Side-chain preferences of a minibinder against a bacterial DNA-binding response regulator

A loop arginine stood out at the binding site of the target, a bacterial DNA-binding response regulator, offering both a charge to pair with and a long side chain to pack against. Nearby lay a methionine-bearing loop, several acidic residues and a partly hydrophobic helix.

Target sequence: MANILLIDDDEKLGSLLSDYFQQFELAVTHALSPSEAFKALDQSPFGLIVLDVMLPEMDGFDVCKKIRNTVSDYQSTPIIMLTARGEVTDRIVGLELGADDYLPKPFEPRELVARIHNILRRHSNPNNIATRPEKSNTNKRIRRLISTNIIVDLIKEQVQLDDHSIELTTMEFLLITLLMKNPNTAFSRDDIMNNLRGIDADLYSRAVDTLVSRLRHKLHDTQKVARFIKTVWGKGYSFIGEVDQC

Starting binder sequence: MSREEKIRYYKREIERFDREIKEALRELERLRDEGAPEEEKRRVMQRLVGAGKGVYRFAYKLKKAQ

Predicted structure:
């Protein structure tokens, strides 16, 4: 049973979602404030965070930013933002700060469950980063992607740069994996969105540049001459170089 | 300031930040199409994030005043 942290100051929402989520084997821990939320995060692991933007003490964007910028076991825990207005701007701001998805209020509980299941499914099945319904026919599964200084462990969902572990969000991990599995191949913003699943391609395409920028910063790939991720004019983004799949 | 004056003020601030968001989005799209330096795109993105936070900060104040 996956444990979901709900961060929302509506006292009744936690019990309503808890009752609804039981039939989907989802447990809910409800924090009514940022202070309660960080206390819960320090005490136990969560599979996913549902985070309202409108909170006491600090807004949900600041909570999201703090989660992503704090070295912790929860730094890369998936975050779904609950928003109250203008879907495009909320999505862009949330993704810039490290959220994985968004859902405007009011929402159907069924829709929230569907988004949670999509995210958790991708975490429990790392080989399903792209849509791949067909079975692998090899006796050895590809465990790692290796290029120069970068090692991506597809089983552990871990990335090393120069022998140091790098913490990536779910979307950042999916992005680097997509690009490295297809090196020297340009992916348009729409191609990236379609491969990352669970995000509306039309709304998310402008935020892809932000996702790439965050990944570049974590890879120390911010110079004008790209080390790992190249912008291909008129086409999109590409991983540079040879990638060994072992 | 009266309750009604506060409510009008919060609504005007939300509208101002909404306009700033739209302007920043258009500028960001232009800079991306032109291949502008990452620092210039980052500055516009910071304005977008700040304006988005401003909308929700005043939306929270408006909710409390009503």
């Amino acid at each position: 049973m996956a444990n979901i942290l709900l961060i929302d100051d509506d006292e009744k929402l936690g019990s309503l979602l808890s009752d609804y989520f039981q039939q989907f084997e989802l447990a809910v821990t409800h924090a009514l404030s940022p202070s309660e939320a960080f206390k819960a995060l320090d005490q136990s692991p969560f599979g996913l965070i549902v985070l309202d933007v409108m909170l006491p003490e600090m807004d949900g964007f600041d909570v999201c930013k703090k989660i992503r910028n704090t070295v912790s076991d929860y730094q890369s825990t998936p975050i779904i933002m609950l928003t109250a207005r203008g879907e495009v701007t909320d999505r862009i701001v949330g993704l810039e700060l490290g959220a994985d998805d968004y859902l405007p209020k009011p929402f159907e509980p069924r829709e929230l469950v569907a988004r949670i299941h999509n995210i958790l499914r991708r975490h429990s099945n790392p080989n399903n980063i792209a849509t791949r319904p067909e079975k692998s026919n090899t006796n050895k599964r590809i465990r790692r992607l290796i290029s120069t200084n970068i090692i991506v462990d597809l089983i552990k969902e871990q990335v090393q740069l120069d022998d140091h572990s790098i913490e990536l969000t779910t979307m950042e991990f999916l992005l680097i994996t997509l690009l490295m599995k297809n090196p020297n191949t340009a992916f348009s913003r729409d191609d990236i969105m379609n491969n990352l699943r669970g995000i509306d391609a039309d709304l998310y395409s402008r935020a892809v540049d932000t996702l790439v920028s965050r990944l570049r910063h974590k890879l120390h790939d911010t110079q004008k001459v790209a080390r790992f991720i190249k912008t291909v004019w008129g086409k999109g983004y590409s991983f540079i170089g040879e990638v060994d799949q072992c | 300031m009266s309750r009604e004056e506060k409510i009008r003020y919060y609504k005007r601030e939300i509208e101002r930040f909404d306009r700033e968001i739209k302007e920043a989005l258009r500028e960001l799209e232009r800079l991306r199409d032109e291949g502008a330096p990452e620092e210039e795109k980052r500055r516009v993105m910071q304005r977008l994030v700040g304006a988005g936070k401003g909308v929700y900060r005043f939306a929270y104040k408006l909710k409390k005043a009503q």

The 66-residue binder met this site with two helices. Each trial altered the best design so far, called the template. All structures and changes in binding came from computation, not from experiment.

Trial 1. Binder lysine 63, which lay against target Met54 from the end of the second helix, was changed to isoleucine. The variant ranked lower. It could not be placed reliably, but a short, branched, uncharged residue may have suited this position poorly.

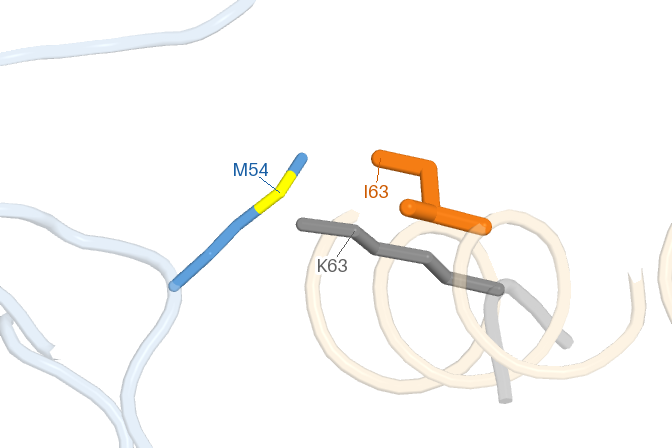
Lysine 63 to isoleucine beside target Met54, with the old side chain gray, the new one orange and target residues blue. In every panel, a dashed line is a polar contact in that particular model; a bond that most other predictions lack is treated as absent in the text.

Trial 2. Two substitutions came together: aspartate 33 to glutamate and tyrosine 56 to tryptophan. Asp33 had no lasting partner, whereas Tyr56 sat among target Val53, Met54 and Phe61 and hydrogen-bonded to Asp90 and the backbone of Ala84 and Arg85. The predicted effect was negative. No dependable model emerged; tryptophan may have been too bulky, although its effect was not isolated.

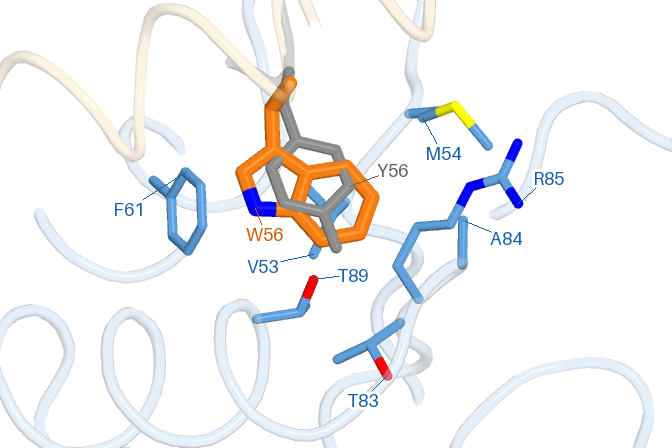
Tyrosine 56 to tryptophan among target Val53, Met54, Phe61 and Arg85.

Trial 3. Lysine 63, the binder's neighbor to target Met54, was changed to arginine. This was predicted to be beneficial and was carried forward. Arg63 kept that contact and added a salt bridge to target Asp9, probably through the reach of its guanidinium group. Binder Leu48, Ala59 and Tyr60 also gained packing contacts.

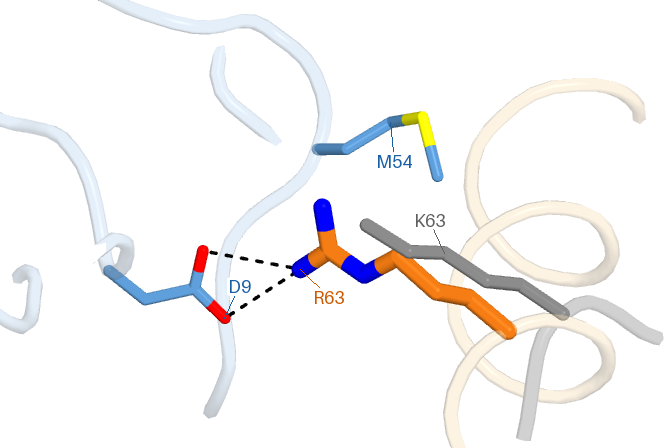
Lysine 63 to arginine with target Asp9 and Met54.

Trial 4. Arginine 42 was changed to histidine, and tyrosine 60 to phenylalanine. Arg42 had rested against the like-charged target Arg206, and Tyr60 against target Met54, Leu55 and Pro56. The pair ranked lower. With the geometry uncertain, neither the shorter residue at 42 nor the missing hydroxyl could be singled out.

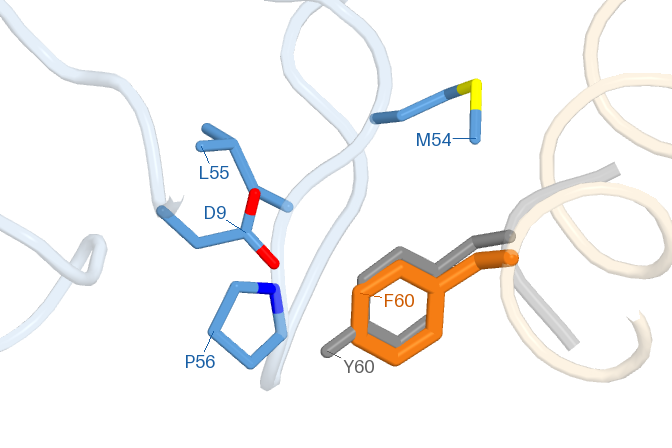
Tyrosine 60 to phenylalanine near target Asp9, Met54, Leu55 and Pro56.

Trial 5. Glutamate 29, which only grazed target Leu203 from the binder's first helix, became valine. The substitution was predicted to be deleterious. Its placement was unresolved, and so faint a contact explained little, although valine generally favors helices less than glutamate does.

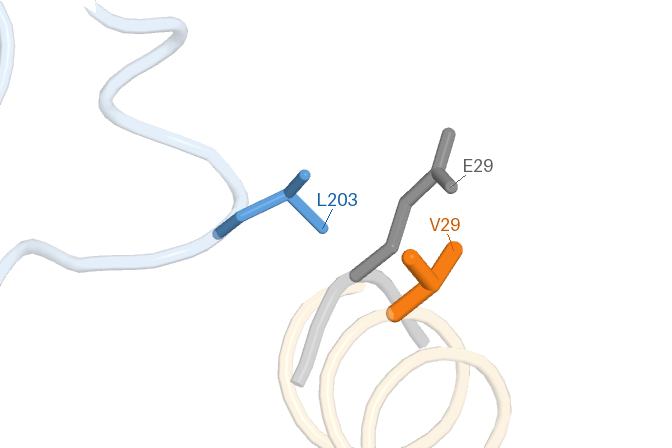
Glutamate 29 to valine beside target Leu203.

Trial 6. Binder arginine 42, close to the positive charge of target Arg206, was changed to glutamate. The predicted effect was negative. Glu42 hydrogen-bonded to target Ser213 and binder Gln46 to target Glu96, while binder Met45 lost contact with Arg206. These changes did not clearly explain the result, since removing a repulsion would ordinarily help.

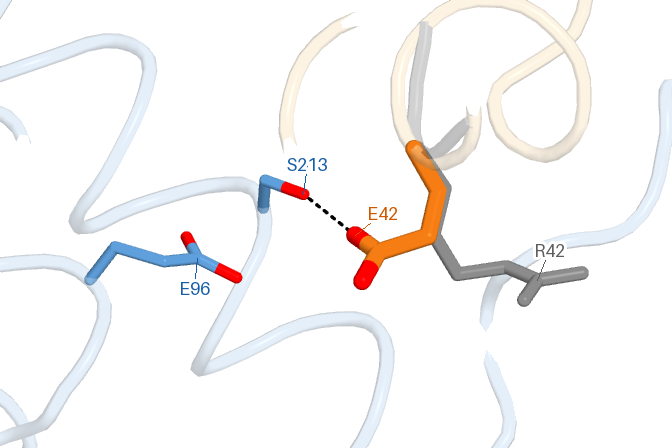
Arginine 42 to glutamate near target Glu96 and Ser213, with the old binder superimposed on the new pose.

Trial 7. This trial combined aspartate 18 to glutamate with methionine 45 to phenylalanine. Asp18 had formed a salt bridge with target Arg85, and Met45 had touched target Ile92, Tyr204 and Arg206. The variant ranked below the template. No trustworthy arrangement was found; the longer acid, the rigid ring or both might have fitted badly.

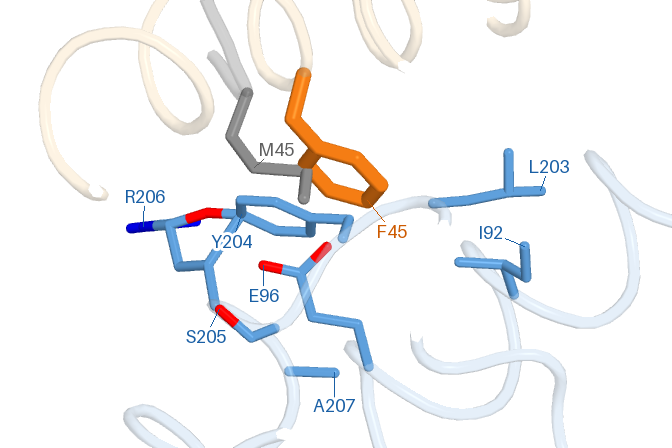
Methionine 45 to phenylalanine among target Ile92, Glu96, Tyr204 and Arg206.

Trial 8. Leucine 48, which leaned on target Thr89 from the second helix, became threonine. The change was predicted to be deleterious. New contacts could not be assigned, but a smaller, polar residue plausibly gave up hydrophobic packing.

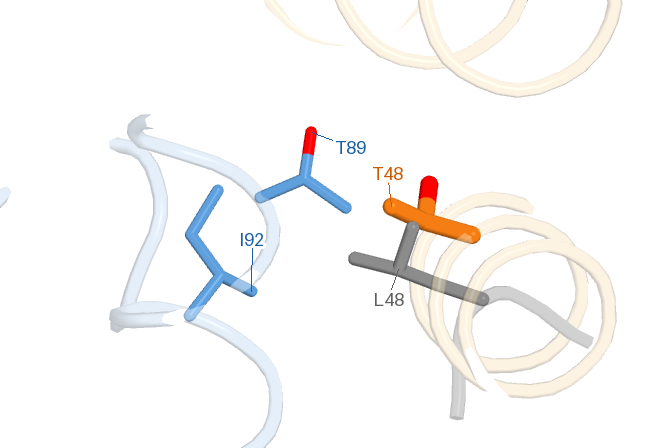
Leucine 48 to threonine with target Thr89 and Ile92.

Trial 9. Binder aspartate 18, the salt-bridge partner of target Arg85, was changed to tryptophan. The variant ranked far lower. Its position on the target was uncertain, but a large neutral ring could not preserve the charge pair and may also have crowded the site.

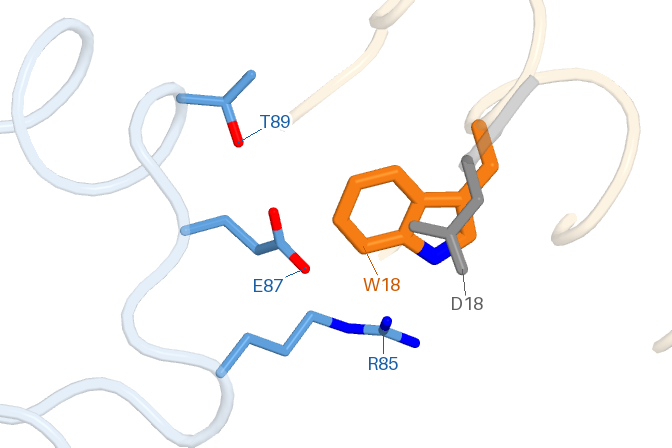
Aspartate 18 to tryptophan near target Arg85, Glu87 and Thr89.

Trial 10. Isoleucine 21, a first-helix contact of target Thr89, became histidine. The predicted effect was negative. The complex was poorly defined; a polar ring presumably suited this spot less than an aliphatic side chain.

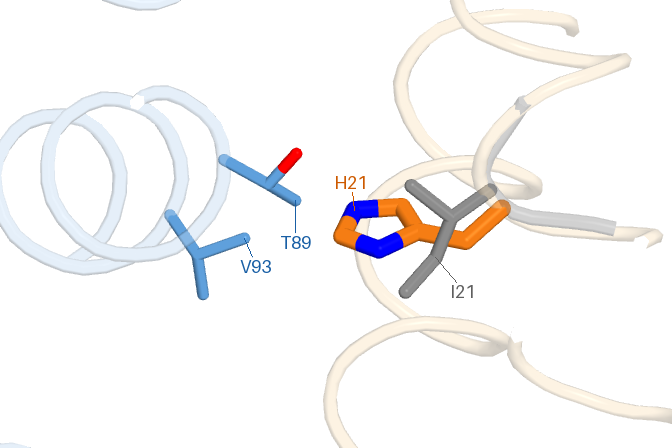
Isoleucine 21 to histidine near target Thr89 and Val93, with the variant superimposed on the earlier pose.

Trial 11. Binder tyrosine 56, hydrogen-bonded to target Asp90 and the nearby loop backbone, was changed to phenylalanine. This was predicted to be strongly deleterious. No reliable structure resulted, but because only the hydroxyl was removed, its hydrogen bonding was probably important.

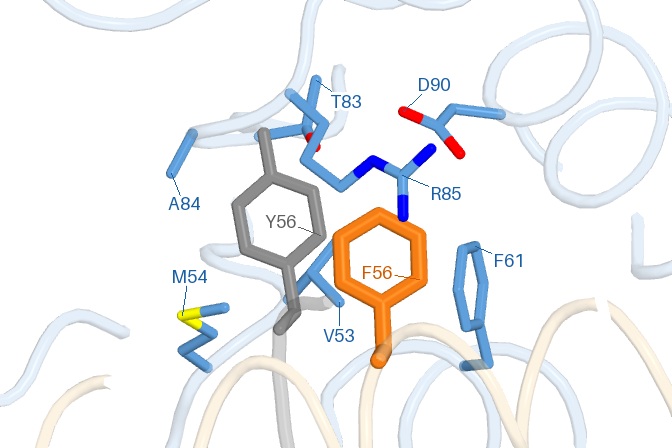
Tyrosine 56 to phenylalanine among target Phe61, Ala84, Arg85 and Asp90.

Trial 12. The same tyrosine 56, whose ring lay against target Val53, Met54 and Phe61, became histidine. The variant ranked lower. Its contacts remained unknown. Histidine can hydrogen-bond but has less reach, which might explain a loss milder than that with phenylalanine.

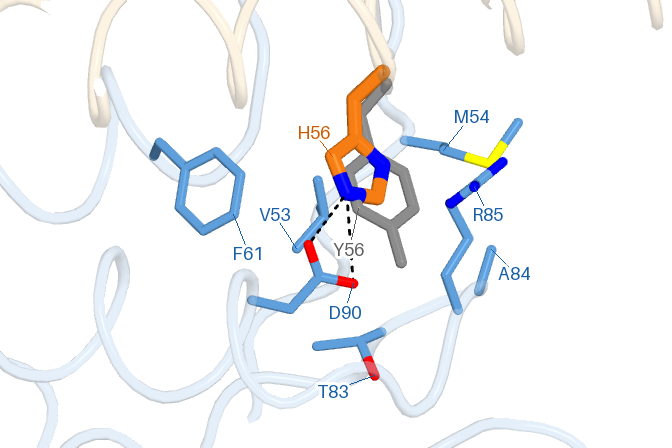
Tyrosine 56 to histidine among target Val53, Met54, Phe61 and Asp90.

Trial 13. Lysine 53 was changed to asparagine, and tyrosine 60 to valine. Lys53 had touched target Asp59 and Phe61 and paired with Asp62, while Tyr60 had covered the target loop from Met54 to Pro56. The predicted effect was strongly negative. The binder could not be placed with confidence; lost aromatic packing was one possible cause, but the substitutions were not separated.

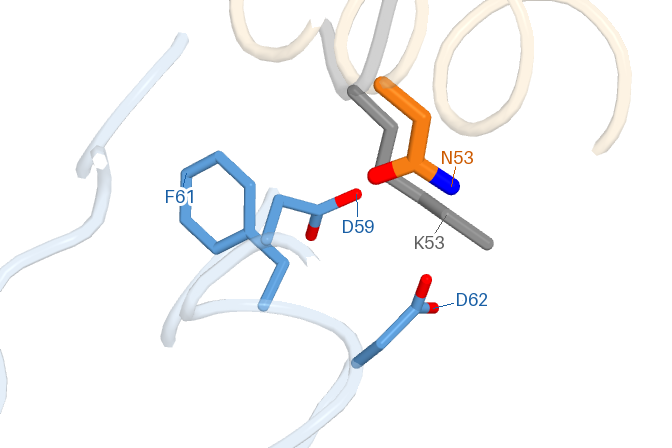
Lysine 53 to asparagine near target Asp59, Phe61 and Asp62, with the variant overlaid on the earlier pose.

Trial 14. Valine 49, against target Val93, was changed to isoleucine, and alanine 59, against target Met54, to methionine. The pair ranked higher and became the template. Both kept their contacts, while Ile49 added target Glu96 and Leu97, and Met59 added target Arg85. Larger nonpolar residues probably filled the interface better, though neither could be credited alone.

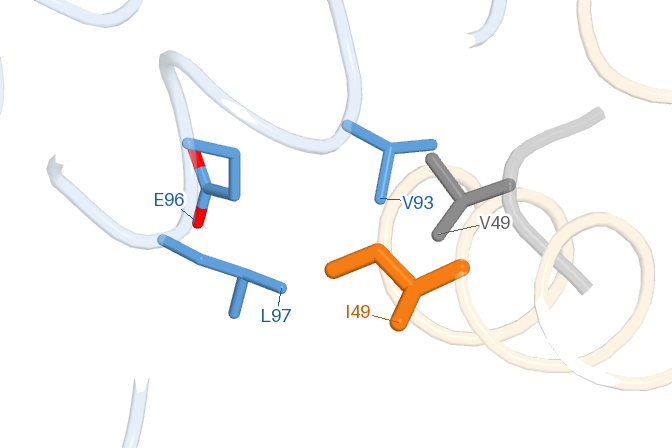
Valine 49 to isoleucine with target Val93, Glu96 and Leu97.

Trial 15. Arginine 32 was changed to glutamate, and lysine 53 to tyrosine. Arg32 had no consistent partner, whereas Lys53 had a salt bridge to target Asp62. The combination was predicted to be strongly deleterious. Without a dependable model, bulk at 53 and the altered charges both remained possible causes.

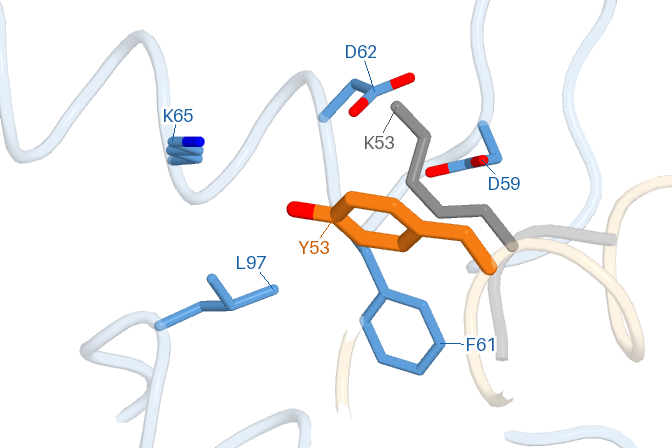
Lysine 53 to tyrosine near target Asp59, Phe61, Asp62 and Leu97.

Trial 16. Binder lysine 53, lying along target Asp59 and Phe61 and paired with Asp62, became serine. The predicted effect was positive, and serine was retained. It hydrogen-bonded to Asp59, while binder Tyr56 lost its contacts with target Ala84. A compact polar residue apparently fitted well enough to outweigh the lost salt bridge.

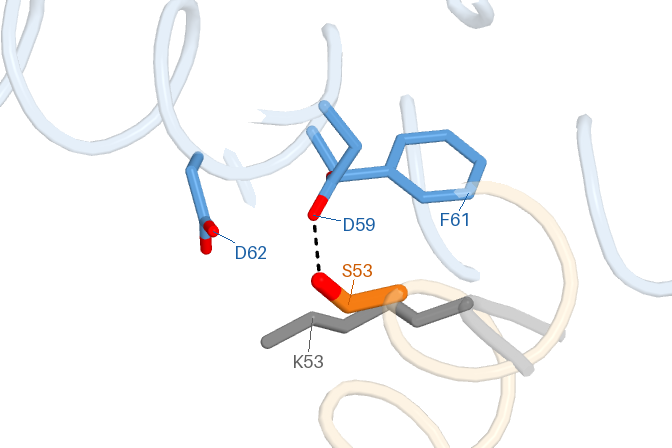
Lysine 53 to serine with target Asp59, Phe61 and Asp62.

Trial 17. Isoleucine 21, touching target Thr89, was changed to alanine, and valine 55, touching target Arg85, to methionine. The variant ranked higher, and both substitutions entered the template. Each kept its partner, although binder Tyr56 and Met59 no longer rested on Arg85. The contacts did not explain the gain; the greater helix preference of both new residues may have contributed.

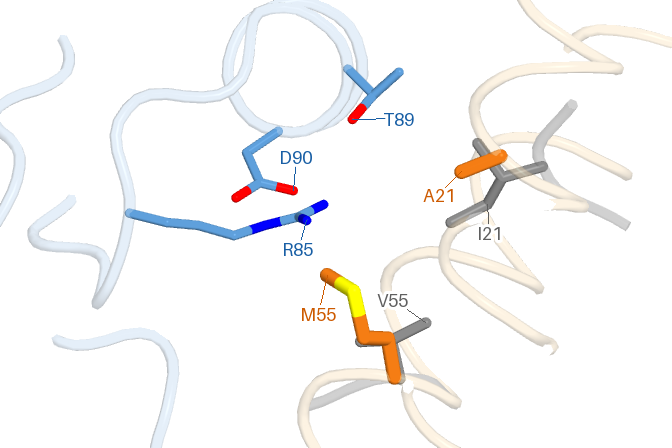
Valine 55 to methionine and isoleucine 21 to alanine with target Arg85, Thr89 and Asp90.

Trial 18. Binder serine 53, hydrogen-bonded to target Asp59, became phenylalanine. This variant ranked far lower. The ring met target Phe61, Asp62 and Leu97, and the binder shifted. Its Ile49 left target Val93 and Leu97, and its Arg42 approached the like-charged target Arg206. Bulk at 53 probably displaced the helix, at a cost that a new salt bridge from binder Lys22 to target Glu87 did not repay.

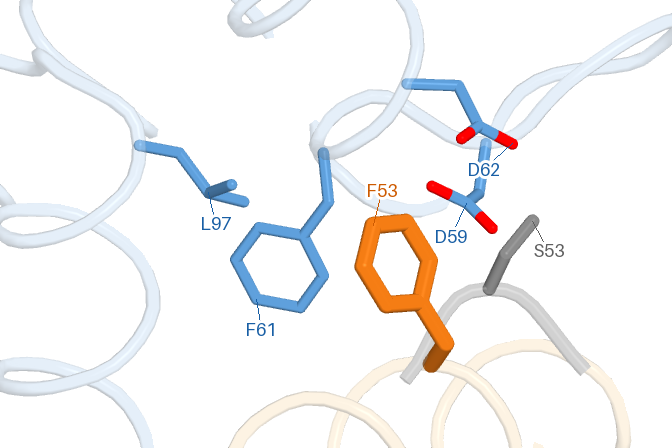
Serine 53 to phenylalanine among target Asp59, Phe61, Asp62 and Leu97.

The best design overall came from trial 17 and ranked far higher than the start, with a confidently predicted interface. It carried Ala21, Ile49, Ser53, Met55, Met59 and Arg63.

Final binder sequence: MSREEKIRYYKREIERFDREAKEALRELERLRDEGAPEEEKRRVMQRLIGAGSGMYRFMYKLRKAQ

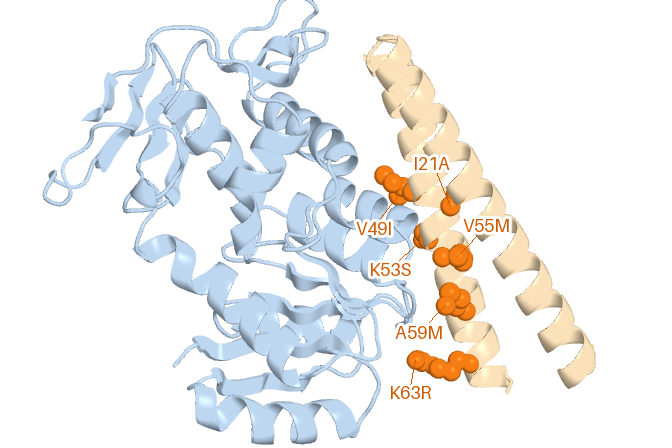
The whole final complex, with the target pale blue, the binder pale orange and side chains that differ from the start as orange spheres.

The predictions favored a binder anchored by Tyr56, its hydroxyl directed at target Asp90, and by Asp18, paired with target Arg85. Around these they preferred arginine at 63 for target Asp9, a small serine at 53 for target Asp59, and leucine at 48 against the target helix. Nonpolar residues at 21, 49, 55 and 59 were favored as pairs, and the one variant type tried at Tyr60, replacement alongside a second substitution, ranked lower each time. In the final model, binder Glu29 and Arg32 also formed salt bridges with target Arg206 and Asp209. The predictions disfavored other rings at binder position 56, large aromatics at 18 or 53, the polar replacements tried at 21 and 48, valine at 29, isoleucine at 63 and charge reversal at 42.